Target, a DUF2787 domain-containing protein from Aeromonas: MTPSKPLQALFTKIIGSYPDATALTLNFRSPDYSADTGGYRPVEIRLEKRAGSWGMAYVTEFTYLGGELVKDLDFDFNAGLASQLWCGERPLATTMDLYRLWERNFLDYHRMEVYRLKITPE

Starting binder, a 122-residue nanobody: DVQLVESGGGLVQPGGSLRLSCAASGRTFIIDRLGWFRQAPGKEREFIGAIWLLDGSTYYALSEKGRFTISRDNSKNTLYLQMNSLRPEDTAVYYCAALSFLLLGPGSRTYWGQGTLVTVSS

Folding the sequences together gives this model.
Amino acid sequence: MTPSKPLQALFTKIIGSYPDATALTLNFRSPDYSADTGGYRPVEIRLEKRAGSWGMAYVTEFTYLGGELVKDLDFDFNAGLASQLWCGERPLATTMDLYRLWERNFLDYHRMEVYRLKITPE
Amino acid sequence: DVQLVESGGGLVQPGGSLRLSCAASGRTFIIDRLGWFRQAPGKEREFIGAIWLLDGSTYYALSEKGRFTISRDNSKNTLYLQMNSLRPEDTAVYYCAALSFLLLGPGSRTYWGQGTLVTVSS
């Protein structure tokens, strides 16, 4: 799976700020998200540099299950697997429509500035 | 909002069977997954299995494969758990849970019922 051009542009901007990094973990969080009221769910994206080229390692979106924050939607590009809470794992190739739907919503929310972004370089 | 009400719990002898029900009401059109959990005294809540409402596919925790069957009645927004060959270690409070549809974004949350007690005792 290849990120859309808007998502690639976002990654390129972030990567440019960390010229010495070989991996970046991006944490997108809405300050208003809570177990009681819901809201815009947290997203973690990991980027890794391999042979001079950057790619996505995984995308994870979380949900509260009771009082605990757990993985709901997970695209693991390194393993070639995708999963959703209570649905098990599937080959990543079978989830193209789900990924594109997730990506479109995520980019809309990012454009709406609902997230605070924390970047952890390695 | 969504309300979930479990029923069908009670006292049963080892080797017996019970059928639990979970009635969903309110804004049920926002739900994409329904599942069963249980919590035995002094233990953490344990996932049993779930059904994906869009296509009816089911997923079970490996430990419960073969004795428990999840089904639903689409016309009544009712989820069932058929439990066979019950053992004393199946004694627990059984909970129904629902996850809101992925596409709701800021409205995404988890809903829980109050639980129904199952006691398996000789």

The site spans target loops around Y40 and W86, strand residues including L65 and D72, and a helical surface running from L98 to Y109. In the starting model, binder F37, F47, A50, A97 and L99 gather around target W86, while binder R33 forms a salt bridge with target D72. Numbering is sequential along each chain, not an antibody scheme.

Nothing here is measured in a lab: both the structures and the effects of mutations are computed.

## Round 1: L103->F

L103->F in CDR3 gives a predicted better binder than the starting design. The leucine only grazes the target helix, whereas phenylalanine rests against its L98, L101, W102 and N105, and binder S108 gains a backbone hydrogen bond with target G39. The larger ring probably covers this mostly hydrophobic patch better. This becomes the current lead.

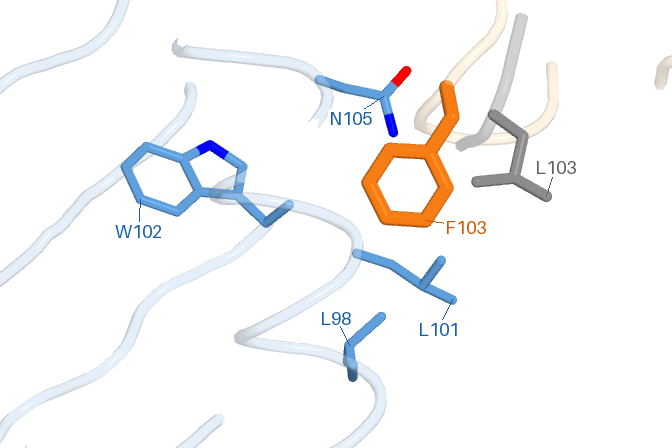
L103->F beside target L98, L101, W102 and N105, with the old side chain gray, the new one orange and target residues blue. Each close-up shows one of several predicted models, with close polar atoms joined by dashes; the discussion ignores those that don't recur across predictions.

## Round 2: G105->P

With G105->P in CDR3, the binder is expected to bind worse than the current lead. Glycine's backbone hydrogen bond to target Y109 disappears, as does the bond between binder S108 and target G39. Proline lacks an amide hydrogen and restricts the backbone, either of which could disturb this loop. Glycine stays.

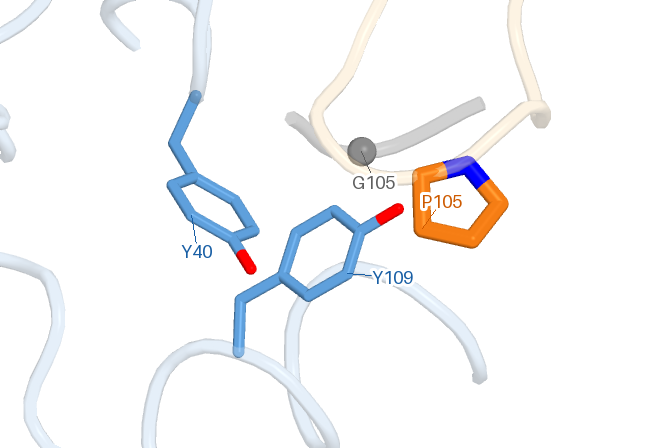
G105->P with target Y40 and Y109.

## Round 3: W52->L

For W52->L in CDR2, the prediction is that binding holds. Tryptophan lies against target Q84 and C87, while leucine finds no stable contact, so that packing seems to contribute little. The mutation is not kept.

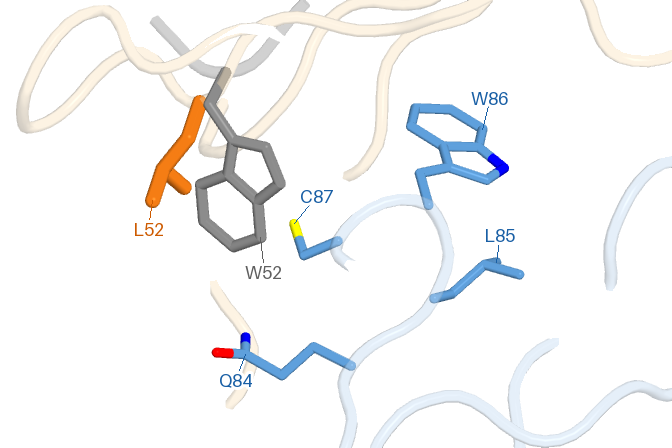
W52->L with target Q84, L85, W86 and C87.

## Round 4: T110->P

T110->P in CDR3 models as a poorer binder than the current lead and is dropped. Threonine hydrogen-bonds to the backbone of target Y64, but proline merely brushes that strand. The pose shifts: binder F103 loses much of its helix packing, while binder F101 and L102 pick some up. Losing the polar anchor may be what unsettles the loop.

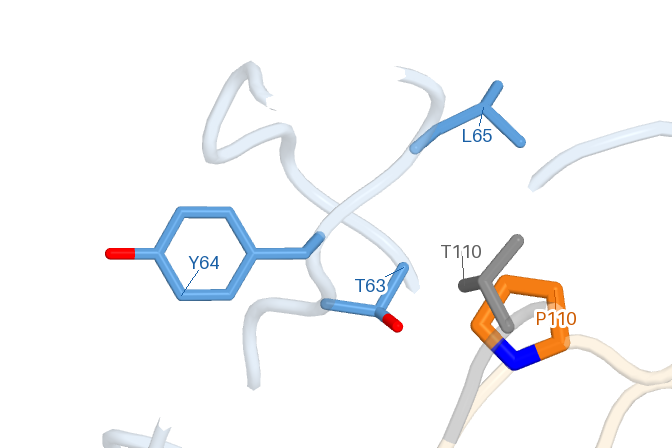
T110->P with target T63, Y64 and L65.

## Round 5: T110->D

With T110->D in place, predicted binding is far better. Aspartate trades the bond to target Y64 for one to the backbone of target G66, and sits against the adjacent L65. A carboxylate is a good acceptor for a backbone NH, so together with the proline result this suggests that the position rewards a well-placed hydrogen bond. The current lead is now L103->F/T110->D.

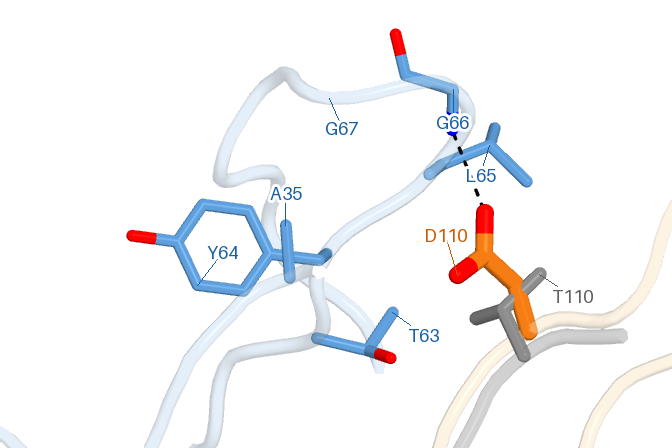
T110->D with target A35 and the stretch from T63 to G67.

## Round 6: G105->P

The mutation here is G105->P again, on the updated lead, and modelled binding worsens. Glycine now only skims target G39, Y40 and Y109, and proline skims Y109 alone. Binder L102 gains packing with target D72 and L73, but binder S108 loses its packing with target R41. With no hydrogen bond at 105 to lose this time, loop shape is the likelier cause. Glycine stays.

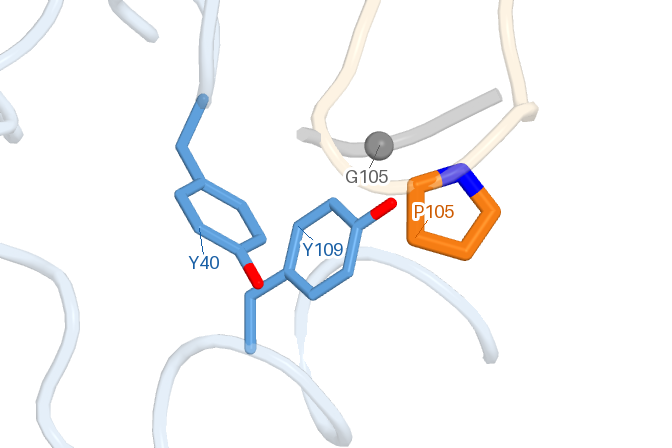
G105->P near target Y40 and Y109.

## Round 7: L104->N

L104->N in CDR3 yields a predicted improvement over the current lead and is carried forward. Leucine hardly reaches target Y109, whereas asparagine nestles against target Y40, R41 and Y109 and hydrogen-bonds to the R41 backbone. Binder F101 also gains a backbone bond to R41 and takes over the contact with target L98 from binder F103. A small amide plausibly suits this spot because it can pair with exposed backbone, which a leucine side chain cannot.

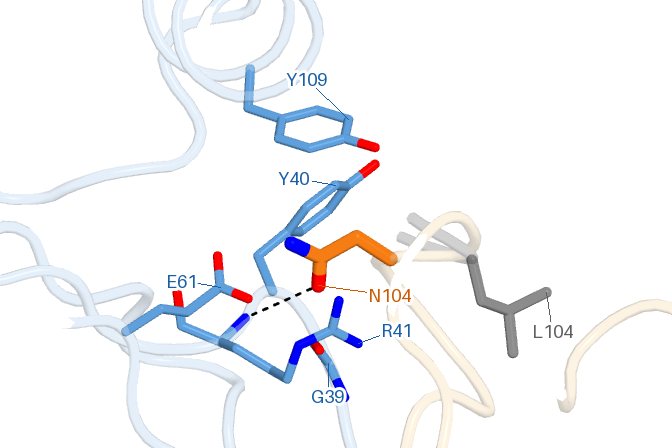
L104->N with target G39, Y40, R41, E61 and Y109.

## Round 8: S100->T

Carrying S100->T in CDR3, the binder is expected to bind about the same. Serine makes only glancing contact with target R41 and D72. Threonine hydrogen-bonds to R41, but binder F101 loses its packing against target L101. The gain and loss may cancel, and serine stays.

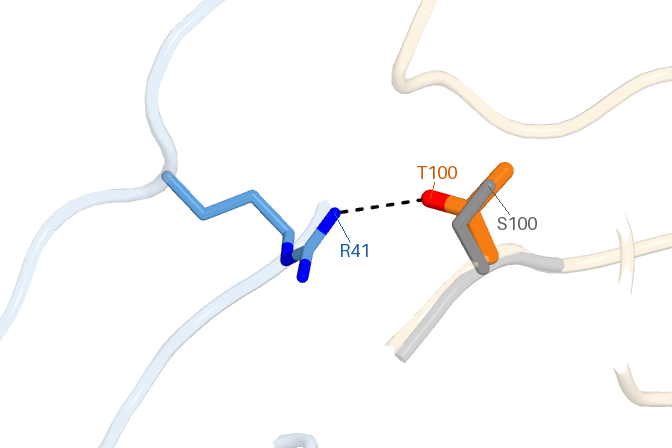
S100->T with target R41.

## Round 9: R33->Y

For R33->Y in CDR1, computed binding worsens. Arginine supplies the salt bridge to target D72 and a hydrogen bond to the target L85 backbone. Tyrosine gives up both, bonding instead to target Q84 and lying against W86 and C87, while binder F101 loses some helix contact. A neutral ring apparently cannot replace the charge pair, so arginine remains.

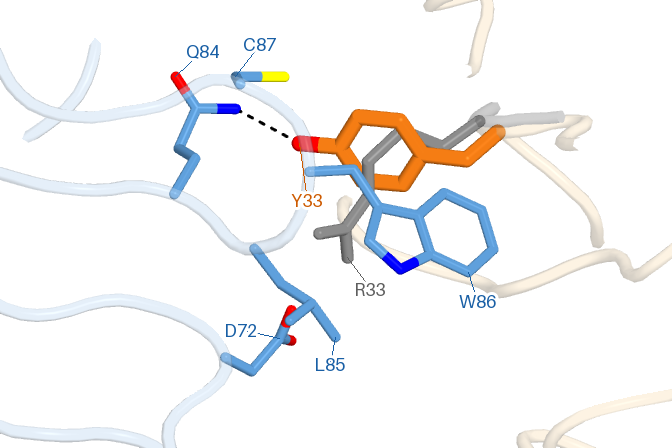
R33->Y with target D72 and Q84 through C87.

## Round 10: S108->P

S108->P in CDR3 is predicted to make a far poorer binder than the current lead and is discarded. Serine bonds backbone to backbone with target G39 and also hydrogen-bonds to target R41, whereas proline just grazes target G38. Binder G107 picks up a bond to G39, but binder F103 loses its bond to R41. Proline probably disrupts an interdependent hydrogen-bond network.

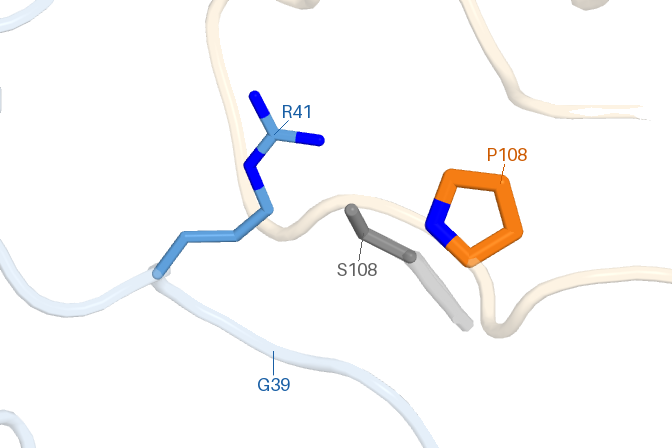
S108->P with target G39 and R41.

## Round 11: G105->I

With G105->I in place, modelled binding is far worse. In the current lead, glycine shares a backbone hydrogen bond with target G39. Isoleucine loses it, and binder F103, N104 and S108 all lose bonds to target R41. Taken with both proline results, this suggests that the turn needs glycine's small size or backbone freedom. The lead is unchanged.

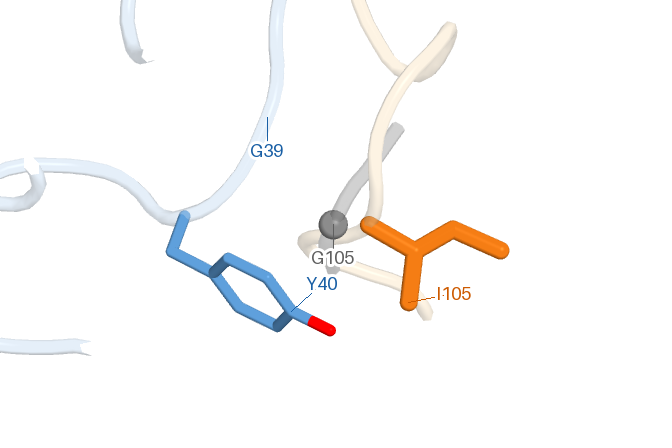
G105->I with target G39 and Y40.

## Round 12: F103->N

This round concerns F103->N, and predicted binding declines. By now phenylalanine's only steady contact is a backbone bond to target R41. Asparagine makes more, including hydrogen bonds with target R41, E61, Y109 and Y115. However, binder F101, N104 and S108 lose their bonds to R41, and binder R33 ends up close to that like charge. The new contacts seem to come at the neighbours' expense, and phenylalanine stays.

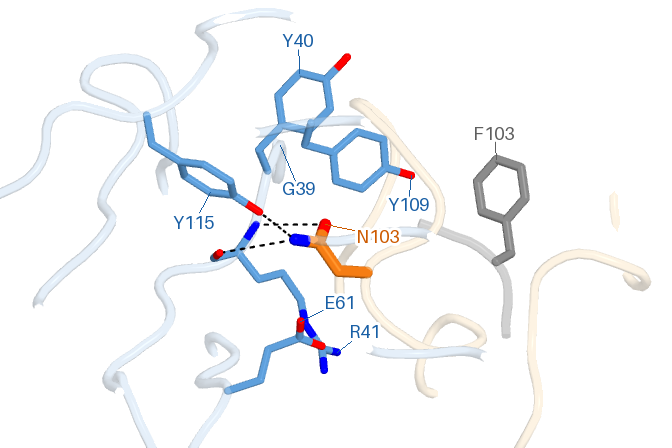
F103->N, with the old binder laid onto the new pose, near target G39, Y40, R41, E61, Y109 and Y115.

## Round 13: G35->W

G35->W in CDR1 computes as a much poorer binder than the current lead and is dropped. Glycine scarcely touches target W86. Tryptophan presses against target L65, L85 and W86, but binder R33 loses its packing with target Q84 and W86 and its bond to L85. The bulky ring likely crowds the space that receives W86.

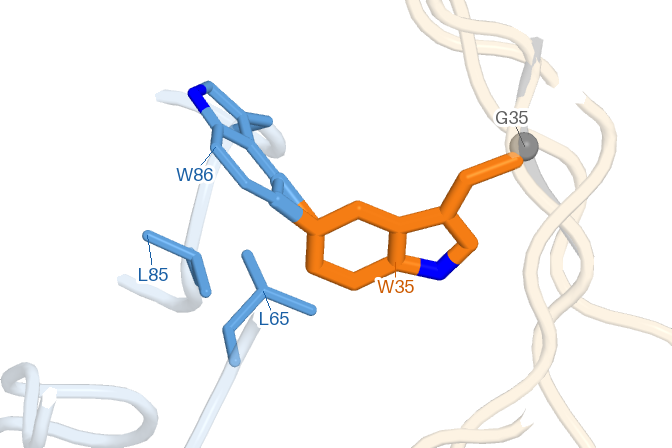
G35->W with target L65, L85 and W86.

## Round 14: Y59->F

With Y59->F in CDR2, expected binding is about level with the current lead. Either ring rests on target C87, so the hydroxyl looks dispensable. Tyrosine is retained.

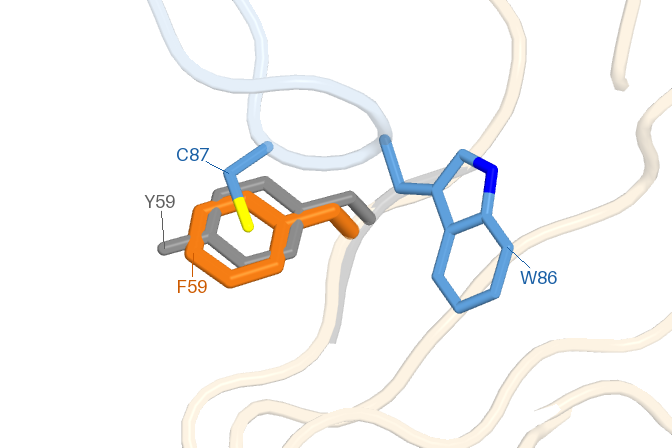
Y59->F with target W86 and C87.

## Round 15: F101->L

As for F101->L in CDR3, predicted binding holds. Leucine keeps the backbone bond to target R41 and the packing with target L73 and L98, but not with target L101 and W102. Bonds from binder G107 and R109 to target T37 and A35, respectively, also go. The contacts don't fully explain why these losses cost so little. The mutation is not kept.

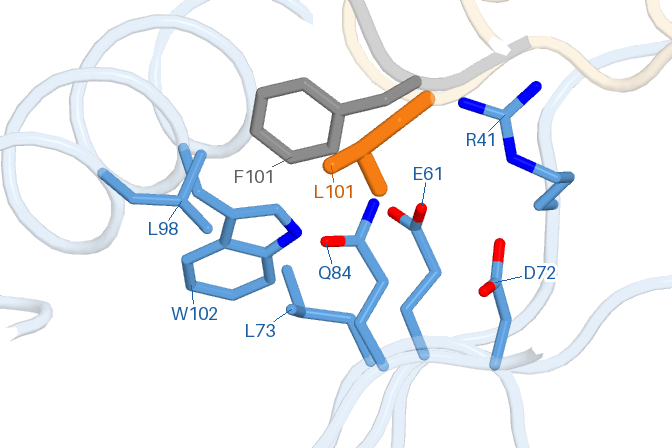
F101->L with target residues including R41, L73, L98 and W102.

## The final design and what the target wants

The best design is L103->F/L104->N/T110->D, from round 7. It is predicted to bind far better than the start, with a confidently modelled interface.

Final sequence: DVQLVESGGGLVQPGGSLRLSCAASGRTFIIDRLGWFRQAPGKEREFIGAIWLLDGSTYYALSEKGRFTISRDNSKNTLYLQMNSLRPEDTAVYYCAALSFLFNGPGSRDYWGQGTLVTVSS

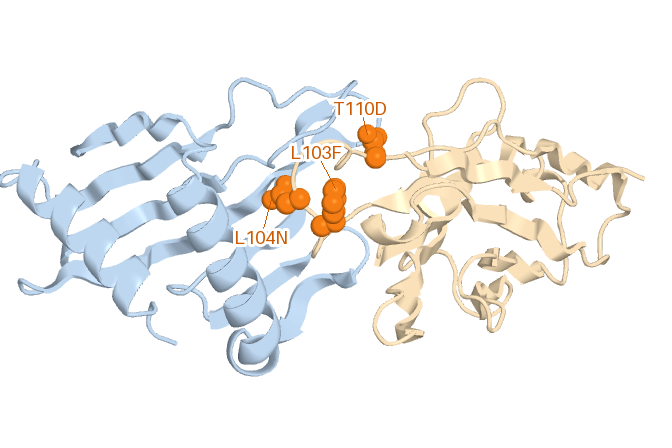
The whole final complex, with the target pale blue, the binder pale orange and side chains that differ from the start as orange spheres.

The predictions favor a hydrophobic cradle for target W86, formed by binder F37, F47, A50, A97 and L99, with glycine at 35 leaving room and arginine at 33 pairing with target D72. In CDR3 they favor phenylalanine at 103, aspartate at 110 facing the target G66 backbone, and hydrogen bonds from N104, G105 and S108 to target G39 and R41. Binder positions 52, 59, 100 and 101 tolerate the substitutions tried.

They argue against proline at binder positions 105, 108 or 110, bulk at 35 or 105, and trading R33 for a neutral ring. Be wary, too, of any mutation that adds contacts of its own while breaking its neighbours' bonds to target R41.